# A nanobody against an IgE-binding protein from Leotiomyceta

A tyrosine on a β-strand is the landmark of this site on an IgE-binding protein from Leotiomyceta. The starting binder, a 126-residue nanobody, meets it with both CDR2 and CDR3, while CDR1 rests against a nearby loop.

Target sequence: MKLNTLTTLLASTALTQAQYFTLMSIRSASPIHYGQITASGQRLYINRNTASYCPEQVGDACPAGNTTTFAGGSDSLSMGVIVPGGQQVYIDPVCGAVGYTQAHSAAMPQGAIVGGWNVSLGDPYGYLSRDRGLVACPAADGEGGYQVFGQVEGLVLSEECLRFTAFGINATGPGAWQYT

Starting nanobody: EVQLLESGGGLVQAGDSLRLSCAASGRTSSIEAMGWFRQAPGKEREFVAAIIWIDGRTYYADSVKGRFTISRDNAKNTVYLQMNSLKPEDTAIYYCAATEAVNVLSITKTDGYDYWGQGTQVTVSS

Backbone model:
Amino acid sequence: MKLNTLTTLLASTALTQAQYFTLMSIRSASPIHYGQITASGQRLYINRNTASYCPEQVGDACPAGNTTTFAGGSDSLSMGVIVPGGQQVYIDPVCGAVGYTQAHSAAMPQGAIVGGWNVSLGDPYGYLSRDRGLVACPAADGEGGYQVFGQVEGLVLSEECLRFTAFGINATGPGAWQYT
Amino acid sequence: EVQLLESGGGLVQAGDSLRLSCAASGRTSSIEAMGWFRQAPGKEREFVAAIIWIDGRTYYADSVKGRFTISRDNAKNTVYLQMNSLKPEDTAIYYCAATEAVNVLSITKTDGYDYWGQGTQVTVSS
Repeated sequence: MKLNTLTTLLASTALTQAQYFTLMSIRSASPIHYGQITASGQRLYINRNTASYCPEQVGDACPAGNTTTFAGGSDSLSMGVIVPGGQQVYIDPVCGAVGYTQAHSAAMPQGAIVGGWNVSLGDPYGYLSRDRGLVACPAADGEGGYQVFGQVEGLVLSEECLRFTAFGINATGPGAWQYT
Repeated sequence: EVQLLESGGGLVQAGDSLRLSCAASGRTSSIEAMGWFRQAPGKEREFVAAIIWIDGRTYYADSVKGRFTISRDNAKNTVYLQMNSLKPEDTAIYYCAATEAVNVLSITKTDGYDYWGQGTQVTVSS
């Protein structure tokens, strides 16, 4: 009766703590083994540098911006960023590319898949998983590295693509103001 | 390719212990997890235990928790299943399995594994 009100309020405030993590691909005896998963050009890659932006007005309060971090993973997944509104991770329903929204925008392809992520973070390690798993395909743009895809129904990916284990490592905070 | 060979099966009495081994050969450096499944007559193959290479994390079926222990020996590319306090319902063919990429949502499912051994029989008499 009377005691339930105070207990409910305290429990509610404890549920909002965010946890950030990085992702590393594990596929032994492959070019992507121990590769960091990085954000660049609204897509995720392995063996390609993180692209980020720090507004001049924020300055030294920005994180360094050379590390790609994530948050969530209990159904939906977000980039680990400070920019207001965040950046939502999604999978393109036609080609399977894993991407993220631009800062200050909710725009994504029609039918974009935002759910189905599972993260089993422990101390300090975890696994990011999704139905049908994740694959890395050689980047088609000639800039090197591997692009990350989810597997979508009816899509057959190239034989050059590699399934991989997405291994999560806890991070102390967001890696950038925003990814670009 | 990876080849898996199980050993250590046999006939034991209820309450006994038994240790299964699975030796991997071939492209063993590509293995990221190994596990054990079992199949009793007239039943589907069911998950028993798994171990992930990266961090040694283990998974167990509820029916074997506290009685069975999976472990590995990287020097020999071998996993073990220590089975204690055996019961007649543990009677089955035990299969070793391995995968090159871990998906935690599939670690307890047969479709999460790429390679399979031929199996070893375990029979527990009452």

Nothing here is measured in a lab: the structures are modelled, and each effect is judged by how a prediction rates the interface. Every round mutates the incumbent, the best design so far. Residues are numbered sequentially along each chain, without an antibody numbering scheme.

## 1. Leu105Arg

The binder's Leu105, in CDR3, lies against the target's Asn118, Ser129 and Arg130. With arginine there, the design comes out far behind in the prediction and has no reliable pose. A long, positive side chain may be hard to accommodate beside the target's own Arg130.

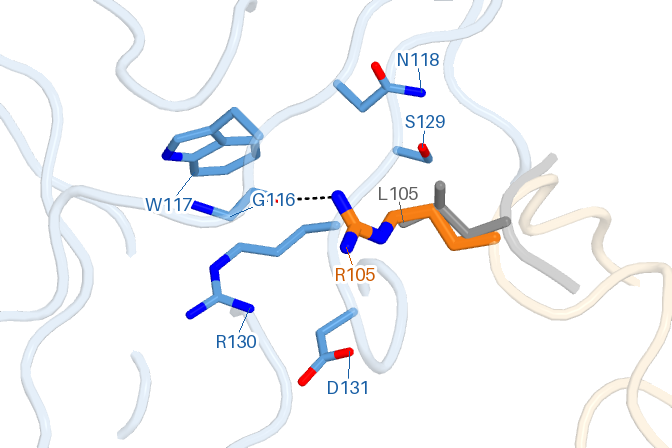
Leu105Arg near the target's Asn118, Ser129 and Arg130, with the old side chain gray, the new one orange and target residues blue. Only one of the repeated predictions is pictured each time, with dashes for its possible hydrogen bonds; the discussion ignores those that don't recur across predictions.

## 2. Leu105Tyr

The same leucine becomes tyrosine, putting a ring by the target's Asn118, Ser129 and Arg130. This is a much poorer predicted binder, and its placement is uncertain. Since tyrosine is uncharged, bulk is the likelier problem shared with arginine.

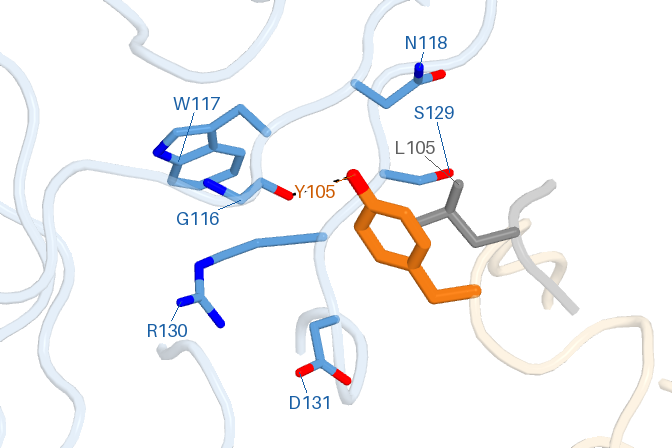
Leu105Tyr beside the target's Asn118, Ser129 and Arg130.

## 3. Ile52Lys

Ile52 in CDR2 packs against the landmark tyrosine, the target's Tyr127. Lysine puts the design far behind in the prediction, with no dependable docking. It probably replaces a snug nonpolar contact with a charge that is costly to bury.

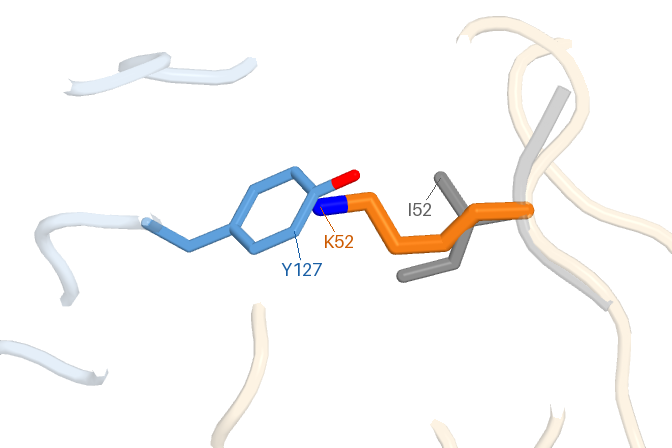
Ile52Lys, overlaid on the earlier pose, with the target's Tyr127.

## 4. Ser29Ala

The binder's Ser29, in CDR1, only grazes the target's Ser28 and Ala29. Alanine leaves the prediction about level, and the starting design remains the incumbent. The new residue still brushes Ser28, so the lost hydroxyl apparently contributes little.

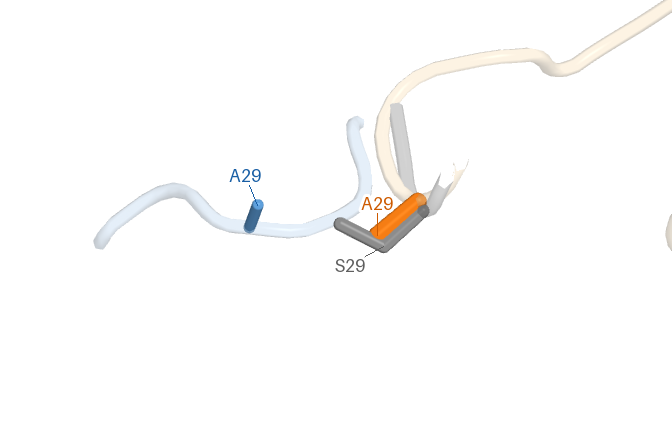
The binder's Ser29Ala next to the target's Ala29.

## 5. Ile54Thr and Val102Leu

Ile54 in CDR2 contacts the target's Ile26 and Phe167. Val102 in CDR3 lies against the target's Thr165 and forms a backbone hydrogen bond to it. The double mutant is a poorer predicted binder, without a trustworthy pose. Threonine may weaken a hydrophobic contact, or leucine may fit badly against the strand; the two effects cannot be separated.

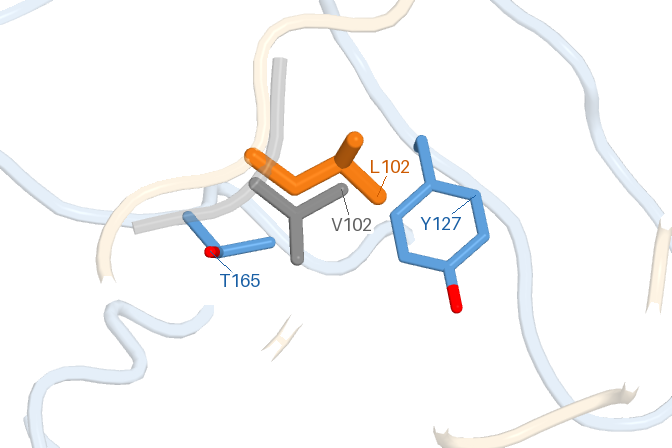
Val102Leu with the target's Tyr127 and Thr165.

## 6. Asn103Pro and Asp114Ser

In CDR3, Asn103 hydrogen-bonds to the backbone of the target's Arg130, and Asp114 forms a salt bridge with the target's Arg163. Together the mutations come out far behind in the prediction, and the model cannot settle on a pose. Both polar links are presumably lost, and proline may also distort the loop.

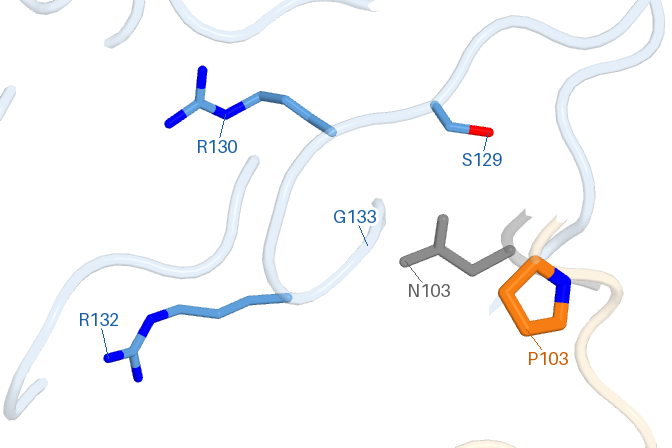
Asn103Pro, overlaid on the earlier pose, near the target's Ser129, Arg130, Arg132 and Gly133.

## 7. Thr99Lys and Asn103Tyr

Thr99 in CDR3 makes only glancing contact with the target's Arg163, while Asn103 bonds to the target's backbone at Arg130. A much poorer predicted binder results, with no secure placement. Tyrosine may be too large for the asparagine's niche, though lysine near Arg163 could also be unfavorable.

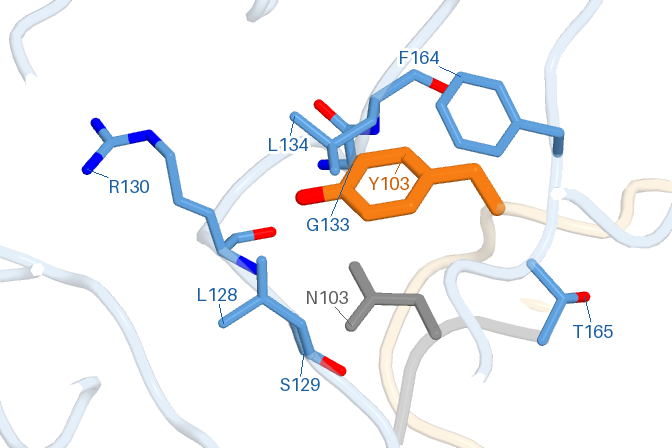
Asn103Tyr, overlaid on the earlier pose, among the target's Ser129, Arg130, Gly133 and Phe164.

## 8. Glu32Thr and Asp55Phe

Glu32 in CDR1 hydrogen-bonds to the side chain and backbone of the target's Ser28. Asp55 in CDR2 both packs against and hydrogen-bonds to the target's Tyr127. In the prediction this pair falls far behind and yields no convincing complex. Threonine may be too short to reach Ser28, and phenylalanine may crowd Tyr127; either could be responsible.

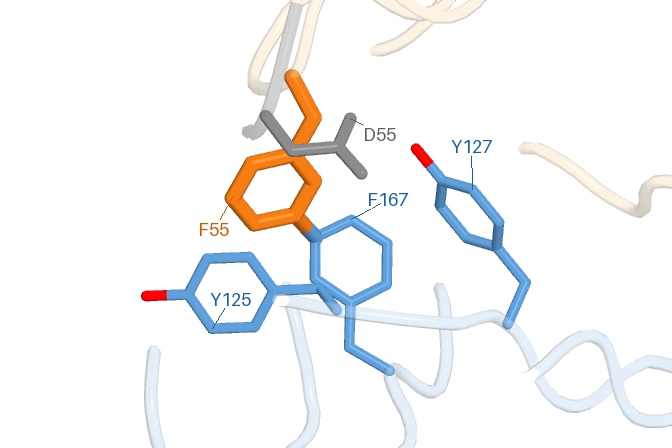
Asp55Phe with the target's Tyr125, Tyr127 and Phe167.

## 9. Ser30Ile and Asp114Gly

Ser30 in CDR1 just brushes the target's Ser28, and Asp114 pairs with the target's Arg163. The prediction is essentially unchanged, so neither mutation is kept.

Ile30 skims the target's Ser28 and Ala29, while Gly114 has no lasting contact. The binder's Glu100 also trades its salt bridge with the target's Arg27 for simple packing. Both salt bridges seem dispensable, unless isoleucine offsets their loss. This makes proline the stronger suspect in round 6.

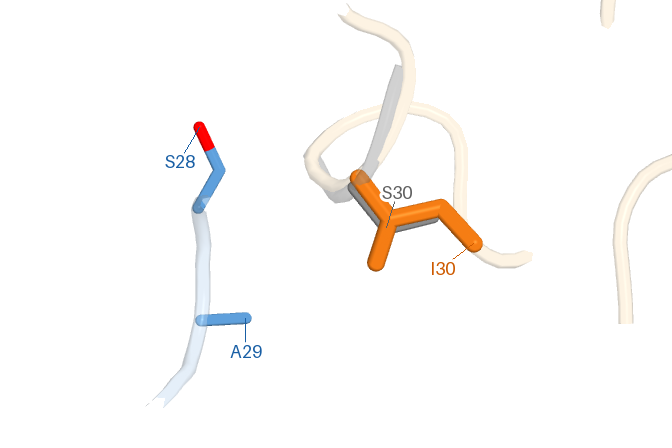
Ser30Ile beside the target's Ser28 and Ala29.

## 10. Ser30Glu and Ile54Asn

Ser30 lightly touches the target's Ser28, and Ile54 sits against the target's Ile26 and Phe167. This variant is a far poorer predicted binder whose pose is unresolved. As in round 5, a polar residue faces a hydrophobic patch, a plausible cause, although the glutamate cannot be excluded.

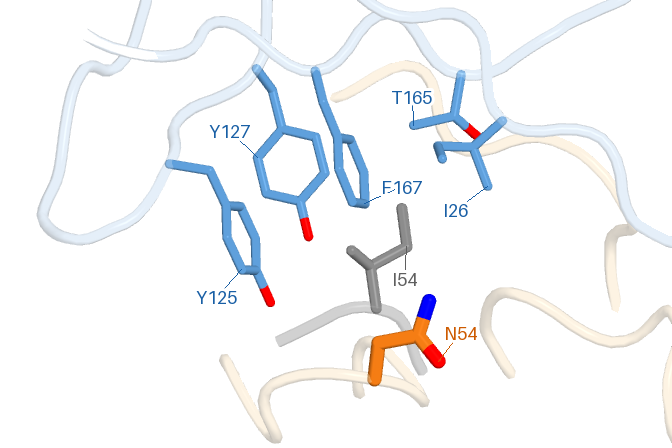
Ile54Asn near the target's Ile26, Tyr127 and Phe167.

## 11. Ser29Asp and Leu105Ser

The binder's Ser29 skirts the target's Ser28 and Ala29, and Leu105 rests on the target's Asn118, Ser129 and Arg130. The pair comes out ahead in the prediction and becomes the incumbent.

Asp29 remains peripheral, whereas Ser105 hydrogen-bonds to the target's Ser129. The binder's Asn103 adds a bond to the backbone of the target's Asp131 and packs against its Gly133, while the binder's Val104 loses a backbone bond to Ser129. A smaller residue at 105 may let CDR3 settle closer, consistent with rounds 1 and 2, but neither mutation is tested alone.

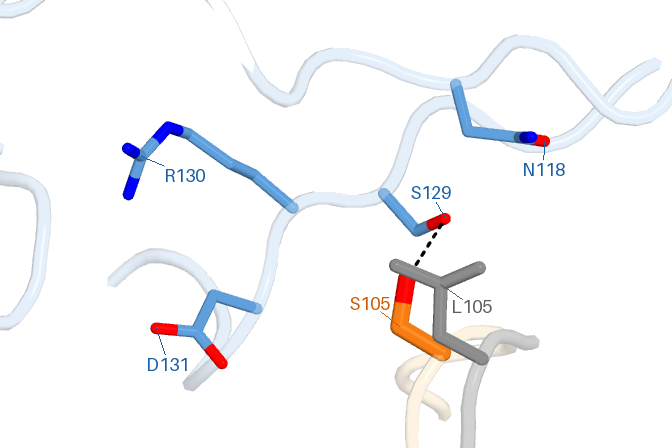
Leu105Ser with the target's Asn118, Ser129, Arg130 and Asp131.

## 12. Val104Pro

Val104 in CDR3 leans on the target's Tyr127. Proline makes a much poorer predicted binder.

Pro104 contacts Tyr127 and Ser129 on the target, and the binder's Val102 now reaches Tyr127 too. However, CDR2 loses packing: Ile52 and Asp55 against the target's Tyr127, and Ile54 against its Ile26. The rigid ring seems to shift the fit, gaining local contacts at the neighboring loop's expense.

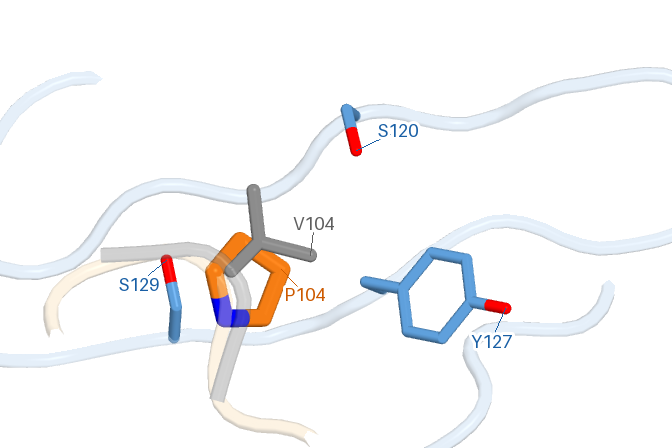
Val104Pro with the target's Ser120, Tyr127 and Ser129.

## 13. Asp55Val

Asp55, which packs against the target's Tyr127 and hydrogen-bonds to it, changes to valine. The design lands far behind in the prediction, lacking a reliable pose. Valine gives up the side-chain bond, and its branching close to the backbone may suit this part of CDR2 poorly.

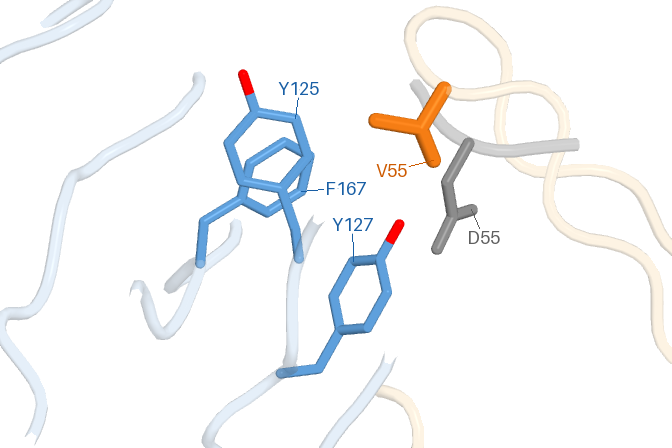
Asp55Val near the target's Tyr125, Tyr127 and Phe167.

## 14. Asp55Gly

The same aspartate beside the target's Tyr127 changes to glycine. This is a better predicted binder and takes over as the incumbent.

The backbone of Gly55 hydrogen-bonds to the target's Tyr125, and that of Ile54 to its Tyr127, although the binder's Glu32 loses its bonds to the target's Ser28. Glycine probably lets CDR2 bend and approach the strand more closely. Because it also lacks aspartate's side-chain bond, valine's trouble more likely comes from shape, as may phenylalanine's.

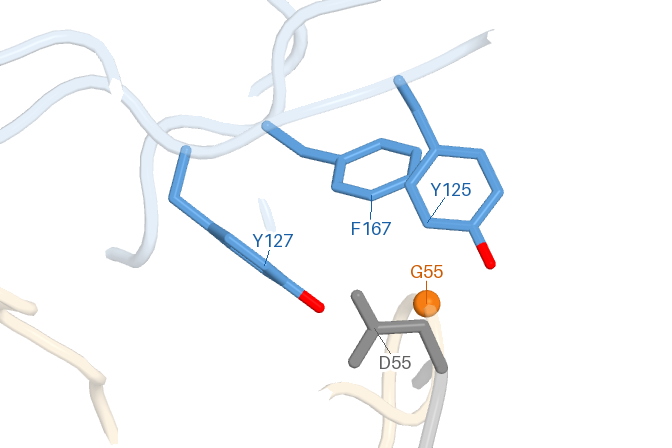
Asp55Gly near the target's Tyr125, Tyr127 and Phe167.

## 15. Ser30Val

Ser30 sits at the rim, in faint contact with the target's Ser28. With valine the design comes out ahead in the prediction, and the mutation is carried forward. Val30 merely grazes the target's Ser28 and Ala29, so the contacts do not explain the gain. Isoleucine makes similar contacts in round 9, where it accompanies Asp114Gly with no net change.

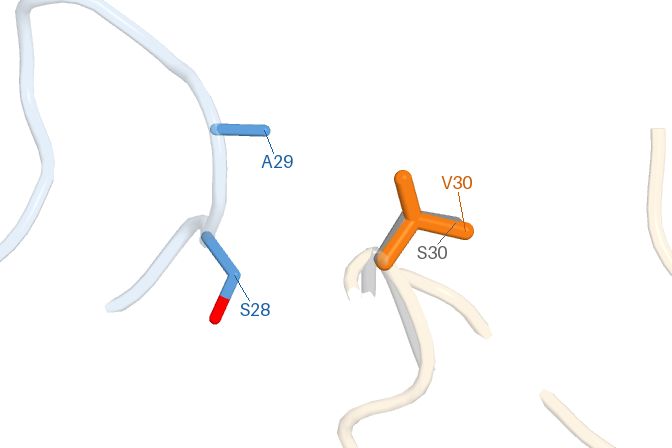
Ser30Val beside the target's Ser28 and Ala29.

## 16. Asn103Leu

Asn103 now bonds to the backbone of the target's Arg130 and Asp131 and packs against its Gly133. Leucine gives a far poorer predicted binder that the model cannot place with confidence. It is similar in size but has no amide, which suggests that the hydrogen bonds matter. Proline and tyrosine lack that amide too.

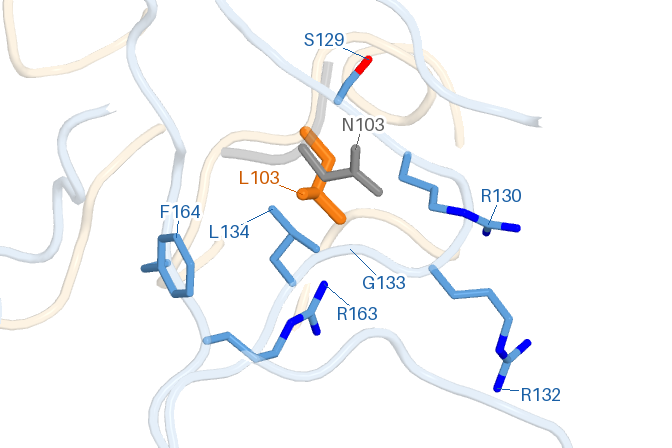
Asn103Leu among the target's Ser129, Arg130, Arg132 and Gly133.

## What the target favors

The best design is that of round 15, carrying Ser29Asp, Ser30Val, Asp55Gly and Leu105Ser. It comes out far ahead of the start in the prediction, with a confidently modelled interface in which Glu32 again bonds to the target's Ser28.

Final nanobody: EVQLLESGGGLVQAGDSLRLSCAASGRTDVIEAMGWFRQAPGKEREFVAAIIWIGGRTYYADSVKGRFTISRDNAKNTVYLQMNSLKPEDTAIYYCAATEAVNVSSITKTDGYDYWGQGTQVTVSS

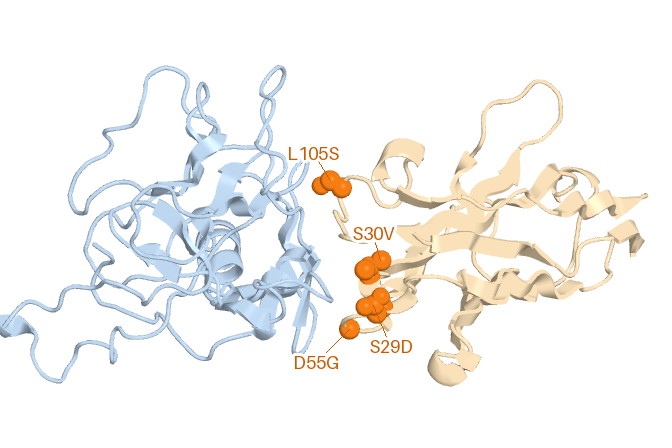
The final complex, with the target pale blue, the binder pale orange and the side chains that differ from the start as orange spheres.

The predictions favor a binder that surrounds the target's Tyr127 with nonpolar Ile52 and Val104, and covers its Ile26 and Phe167 with Ile54. Glycine is preferred at binder position 55, apparently allowing backbone bonds to the strand. The binder's Arg57, never varied, also packs against Tyr127 and bonds to the target's Ser120 and Tyr125.

In CDR3, the predictions favor asparagine at 103 to engage the target's loop backbone, and probably a small polar residue at 105. Ala101 and Val102 add contacts with the target's Arg163, Phe164 and Thr165. The salt bridges from Glu100 and Asp114 look less important, and valine at 30 helps in CDR1 for unclear reasons.

The changes to avoid, by these predictions, are bulky residues at 105, lysine at 52, valine at 55, proline at 104 and loss of the amide at 103. Polar residues at 54 and phenylalanine at 55 also look unfavorable, though that evidence comes only from double mutants.